# Substitutions in a minibinder against a PIN domain protein

The target is a predicted nucleic acid-binding protein from Burkholderiales that contains a PIN domain.

Target sequence: MKPIVIDASAAAPWFIPEERSAVSEQIYVDVVTSSGQFRAPSLWVWETSNILLTAFRRRRMSQDEFDAGLALLDACPIEFDPAPNLHYRSQTLRLAQAHGLSFYDASYLELALRLNGQLASLDRALVNAAKNCGIPCLDF

Starting binder: SELREKLEQIRRAAATYRKEDWDEVWDPVVAFYALVEEAGRRGGAPAEEAERAVPESREHLREIKEKGRRQ

The two are predicted to dock like this:
């Protein structure tokens, strides 16, 4: 069973009311029902936490919706990759340059390549880069 | 309990699931996990009830996933 690397863009619709989609919500069900298949850099924790906090501060959600969003994120049995180290920094930078990605987006691509895995993302640039590298991407 | 009520809502949604009914699945799922998190904070009997309920909800969610793939 191939691991699936999931980025923050795939998670945002779970808790931002105006971004809801059935497909993204069905990915959440896949995440919580899959034993160890879903992976992410630890960066995912920072990114999803900041998206949640920023949306609340901009009045895009109530306190109750914020608390529910946090609970949804906390329930995810995602296996996180350790913090970046010098071994992977060079490769990640080369991927970012080659595909016109931010370093953060390239970190997801690098992990998918290293794991010989798949990608779950709504970010079109990241998905295009992954496909150009032969990485299967989940349909959204 | 409210946790068991939301679990029952998920169970019923799974039993009669059709793809066009997705909103009837998602809202109870969000509420259920919010209650699980709250129960874990309280500890004791609420936390023990939530520990038993989570595997049950996952079984229902697996059924919804499988039915959706067939449709």
């Amino acid at each position: 069973m191939k691991p699936i690397v999931i980025d923050a863009s795939a998670a945002a619709p779970w808790f931002i009311p105006e971004e809801r989609s059935a497909v993204s919500e069905q990915i959440y069900v896949d995440v919580v029902t899959s034993s160890g298949q879903f992976r992410a850099p630890s960066l995912w924790v920072w990114e999803t936490s900041n998206i949640l906090l920023t949306a609340f501060r901009r009045r895009r959600m109530s306190q109750d919706e914020f608390d529910a969003g946090l609970a949804l994120l906390d329930a995810c049995p995602i296996e996180f990759d350790p913090a970046p180290n010098l071994h992977y920094r060079s490769q990640t930078l080369r991927l970012a340059q080659a595909h016109g990605l931010s370093f953060y987006d390239a970190s997801y691509l690098e992990l998918a390549l290293r794991l010989n895995g798949q990608l779950a993302s709504l970010d079109r640039a990241l998905v295009n880069a992954a496909k150009n590298c032969g990485i299967p991407c989940l349909d959204f | 309990s409210e946790l068991r009520e939301k679990l029952e809502q998920i169970r019923r949604a799974a039993a009669t699931y059709r793809k066009e009914d997705w909103d009837e699945v998602w809202d109870p799922v969000v509420a259920f996990y919010a209650l699980v998190e709250e129960a874990g904070r309280r500890g004791g009997a609420p936390a023990e009830e939530a520990e038993r309920a989570v595997p049950e909800s996952r079984e229902h969610l697996r059924e919804i996933k499988e039915k959706g793939r067939r449709q």

All structures and binding changes described here are computed predictions, not measurements.

## 1. Position 38

Q: What's the predicted binding outcome of E to Q at position 38 of the binder?

A: A large improvement. In helix 2, E38 has no stable partner, whereas Q38 hydrogen bonds to target D64 and D67. A neutral amide probably suits this acidic patch better than another negative charge. This mutant becomes the baseline, the best design so far.

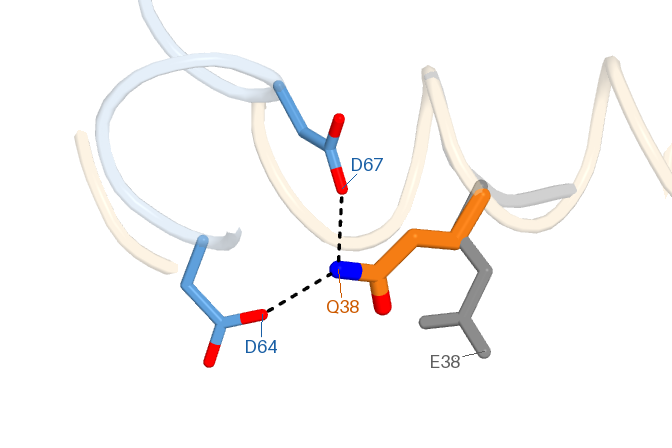
E to Q at position 38 near target D64 and D67, with the old binder overlaid on the new pose (old side chain gray, new orange, target residues blue). Here and below, any dashes link polar atoms that lie close in one sampled model; only those that persist from model to model count as bonds in the text.

## 2. Position 33

Q: True or false: with Y to F at position 33, predicted binding is looser than the baseline's.

A: True, much looser. In helix 2, Y33 rests against target Y28, A68, A71, L72 and A75. F33, lacking the hydroxyl, keeps only L72 and A75, and binder Q38 loses its hydrogen bonds. These losses may explain the drop in this particular background. The baseline stays.

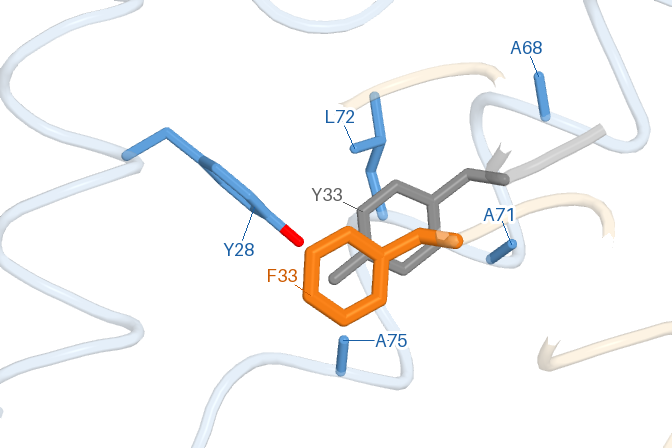
Y to F at position 33, with target Y28, A68, A71, L72 and A75.

## 3. Position 58

Q: Does R to I at position 58 weaken or strengthen the modelled association?

A: It weakens it greatly. In helix 3, R58 lies against target V32 and T33 and hydrogen bonds to the V32 backbone. An isoleucine side chain cannot make that bond, but the mutant cannot be placed reliably, so the cause is uncertain. The baseline stays.

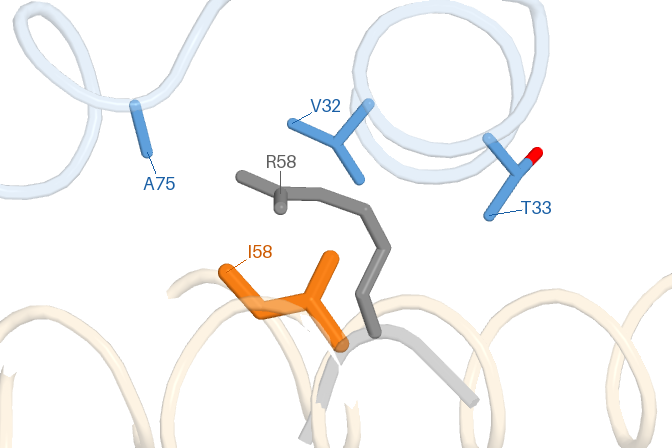
R to I at position 58, overlaid on the earlier pose near target V32, T33 and A75.

## 4. Position 40

Q: Tighter or looser predicted binding after G to R at position 40?

A: Tighter. G40 makes no lasting contact, while R40 grazes target A71 and D74, and binder V36 now meets A71. Arginine may complement the acidic surface or steady helix 2 better than glycine does. R40 joins Q38 in the baseline.

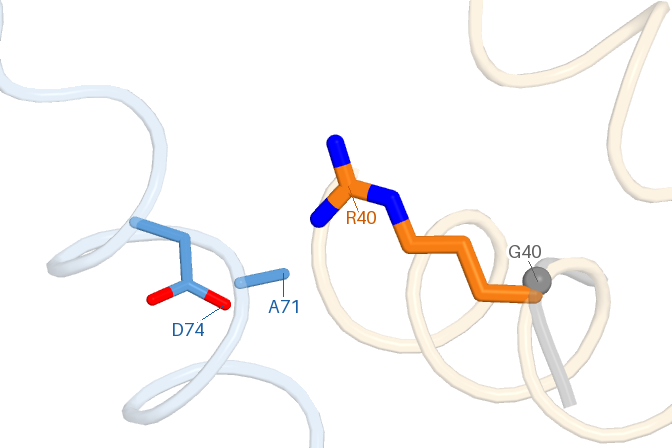
G to R at position 40, with target A71 and D74.

## 5. Positions 33 and 58

Q: Could Y to F at position 33 plus R to I at position 58 cost the binder some grip?

A: No, the predicted grip tightens. F33 keeps target A71, L72 and A75 but gives up A68 and Y28, including a hydrogen bond to Y28. I58 still touches target V32, without the backbone hydrogen bond.

These contacts do not explain the gain. Each substitution alone was harmful before R40 arrived, so their effects appear to depend on each other, on R40, or on both. The pair enters the baseline.

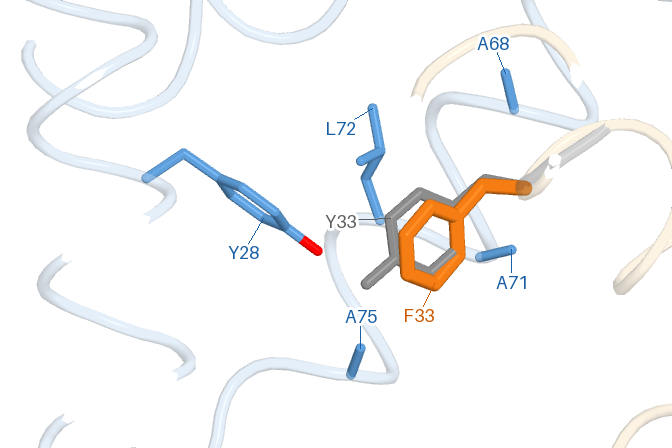
Y to F at position 33, with target Y28, A68, A71, L72 and A75.

## 6. Position 17

Q: What's Y to F at position 17 likely to do to binding?

A: Likely nothing, according to the prediction. Y17 sits in a binder loop and only brushes target Q26, and F17 has no stable contact. The hydroxyl seems to contribute little. The baseline keeps Y17.

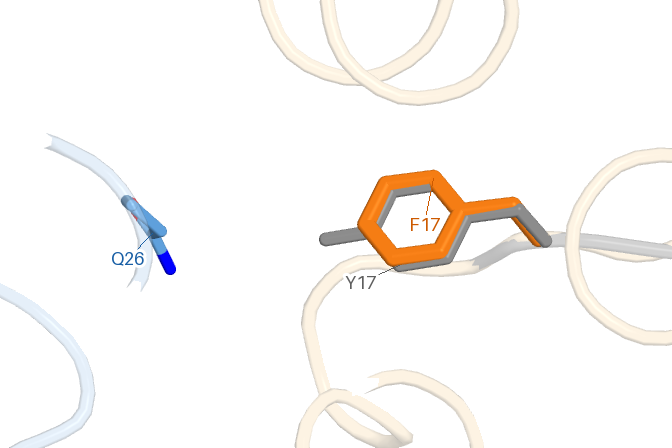
Y to F at position 17, with target Q26.

## 7. Positions 17 and 37

Q: What's the computed binding outcome of Y to W at position 17 plus E to R at position 37?

A: A large reduction. W17 loses the light touch on target Q26. In helix 2, E37 lies against target D67 and L70, near the like-charged D74; R37 meets L70 and A71 and forms a salt bridge with D74.

However, binder R40 loses the bridge it makes to D74 in the baseline, and Q38 loses its hydrogen bonds. The arginines may compete, though neither substitution is tested alone. The baseline stays.

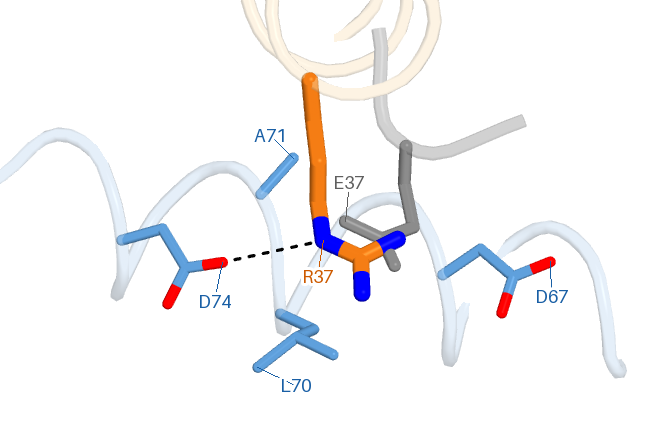
E to R at position 37, with target D67, L70, A71 and D74.

## 8. Position 30

Q: True or false: V to S at position 30 loosens predicted binding.

A: False; it is roughly equal. Valine and serine alike only skim target A68, suggesting that this helix 2 position need not be hydrophobic. Binder I58 loses contact with target V32 at no evident cost. The baseline keeps V30.

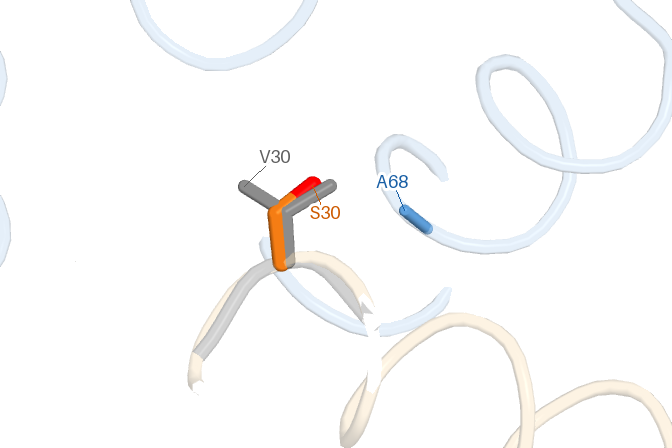
V to S at position 30, with target A68.

## 9. Positions 23 and 33

Q: Does D to Y at position 23 plus F to I at position 33 weaken or strengthen the modelled association?

A: It weakens it sharply. D23, in helix 2, forms a salt bridge with target R20 despite the nearby E25, while Y23 finds no partner. I33 keeps target A71 and L72 but trades A75 for Y28. Binder W22 also loses its hydrogen bond to target E25 and its contacts with Q26 and V29. Either substitution could be responsible, and neither is kept.

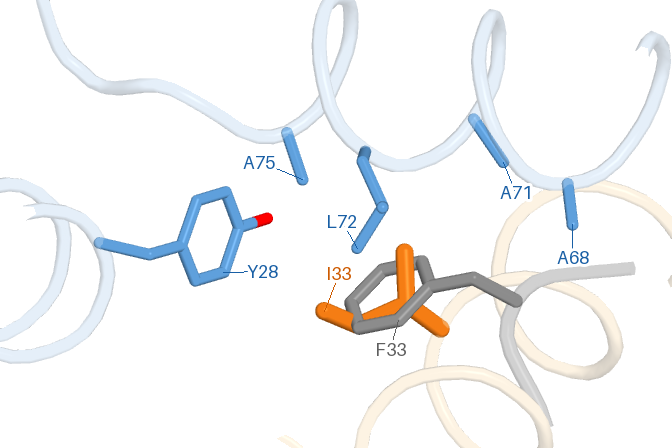
F to I at position 33, with target Y28, A68, A71, L72 and A75.

## 10. Positions 17 and 37

Q: Tighter or looser predicted binding after Y to R at position 17 plus E to R at position 37?

A: Much looser. R17 loses the slight contact with target Q26. R37 again bridges to target D74, but binder D23 loses its bridge to R20, and binder W26 and Q38 lose hydrogen bonds to target E25 and D64, respectively. R37, shared with mutant 7, is the likelier cause. The baseline stays.

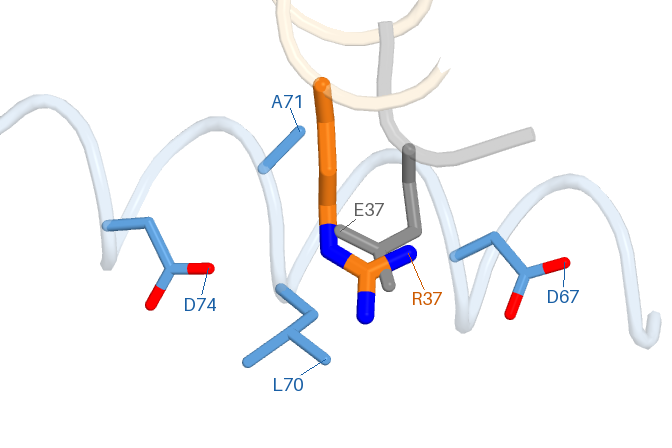
E to R at position 37, with target D67, L70, A71 and D74.

## 11. Positions 37 and 61

Q: Could E to R at position 37 plus L to V at position 61 cost the binder some grip?

A: Yes, the predicted grip loosens greatly. In the baseline, E37 contacts target D67 and L70, and L61 in helix 3 contacts target V29. The shorter valine might not reach, and R37 is again suspect, but there is no dependable model of this complex to check. The baseline stays.

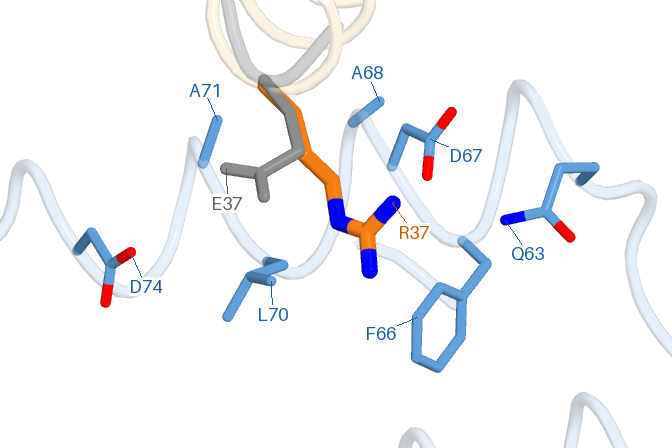
E to R at position 37, overlaid on the earlier pose near target residues including D67, L70, A71 and D74.

## 12. Position 38

Q: What's Q to R at position 38 likely to do to binding?

A: Little or nothing is expected. Q38's hydrogen bonds to target D64 and D67 give way to a salt bridge between R38 and D64. Together with mutant 1, this suggests that the patch accepts neutral polar and positive partners similarly. The baseline keeps Q38.

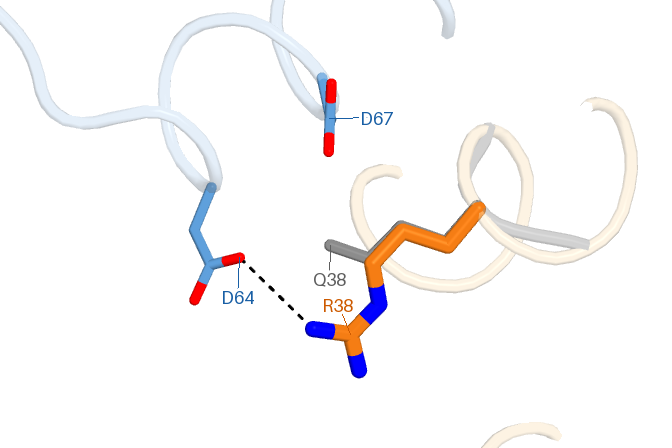
Q to R at position 38, with target D64 and D67.

## 13. Position 22

Q: What's the predicted binding outcome of W to N at position 22?

A: A large reduction. In helix 2, W22 nestles against target A22, E25, Q26 and V29 and hydrogen bonds to E25. The mutant's placement is uncertain, but asparagine is probably too small and polar to replace the broad indole ring. The baseline keeps W22.

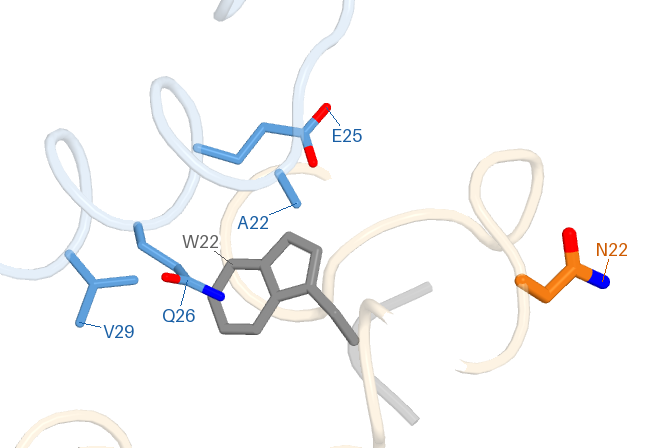
W to N at position 22, overlaid on the earlier pose near target A22, E25, Q26 and V29.

## 14. Positions 18 and 62

Q: True or false: R to D at position 18 plus R to K at position 62 loosens computed binding.

A: False; it is about the same. Loop position 18 makes no lasting target contact with either charge. In helix 3, K62 still lies against target T33 but lacks R62's hydrogen bond to its backbone, so that bond seems dispensable. The baseline stays.

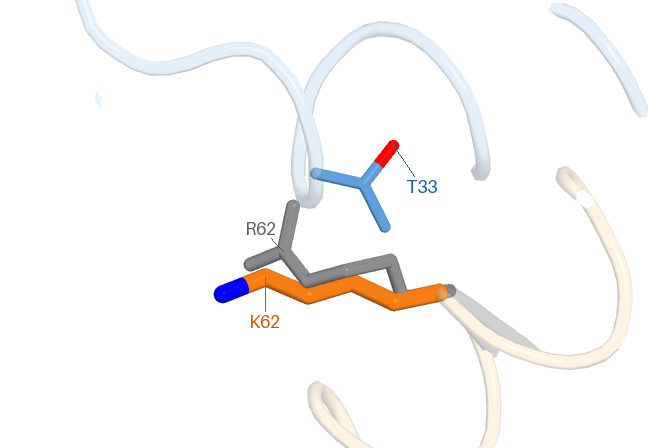
R to K at position 62, with target T33.

## 15. Position 34

Q: Does A to M at position 34 weaken or strengthen the modelled association?

A: It does neither. A34, in helix 2, touches target A68, and M34 also reaches D64. There is room for the longer side chain, but nonpolar contact with an aspartate probably offers little. The baseline keeps A34.

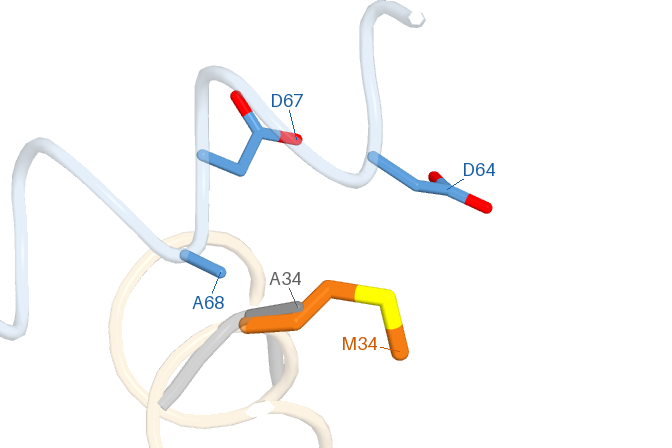
A to M at position 34, with target D64, D67 and A68.

## 16. Positions 27 and 61

Q: Tighter or looser predicted binding after D to K at position 27 plus L to K at position 61?

A: Far looser. D27, in helix 2, forms a salt bridge with target R20, and L61 covers target V29. K27 could repel R20, and K61 would put a charge by a nonpolar surface. With no trustworthy placement of the mutant and neither substitution tested alone, the cause remains open. The baseline stays.

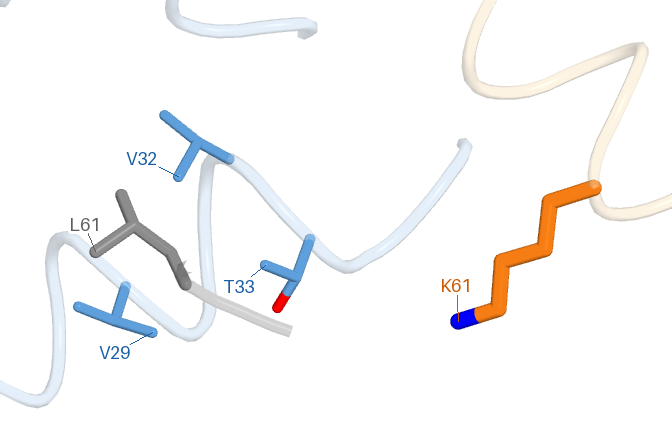
L to K at position 61, overlaid on the earlier pose near target V29, V32 and T33.

## What this target wants

The best design is mutant 5, which carries F33, Q38, R40 and I58 and is predicted to bind far better than the start.

Final binder: SELREKLEQIRRAAATYRKEDWDEVWDPVVAFFALVEQARRRGGAPAEEAERAVPESIEHLREIKEKGRRQ

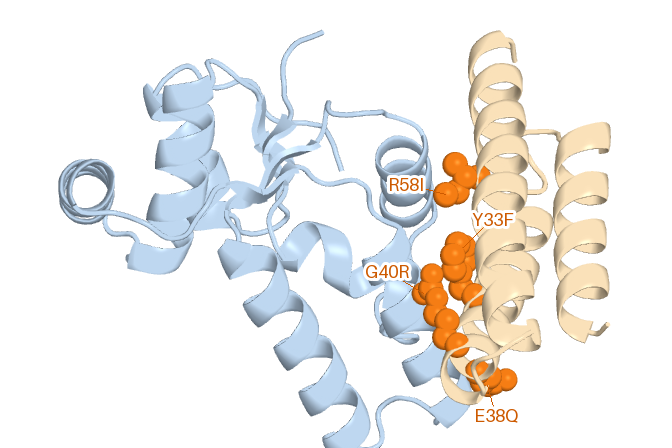
The final complex, with the target pale blue, the binder pale orange and side chains that differ from the start as orange spheres.

The predictions favor an aromatic face on binder helix 2. W22 lies against target A22, E25, Q26 and V29, W26 against target W14, E25, Y28 and L72, and F33 against target A71, L72 and A75. Helix 3 adds hydrophobic I58 and L61 on target V32 and V29, while K65 bridges to target D30. The roles of W26 and K65 rest on modelled contacts alone, and F33 and I58 are supported only as a pair alongside R40.

Around this core, the predictions favor complementary charges: acidic binder D23 and D27 opposite target R20, glutamine or arginine at position 38 by target D64, and binder R40 and R41 opposite target D74 and D67. Binder positions 17, 18, 30, 34 and 62 tolerate some change without a predicted gain.

The predictions disfavor an acidic residue at binder position 38 and a small polar one at 22. They also argue against arginine at 37, losing the acid at 23 or 27, and shortening or charging L61, although that evidence comes only from double mutants.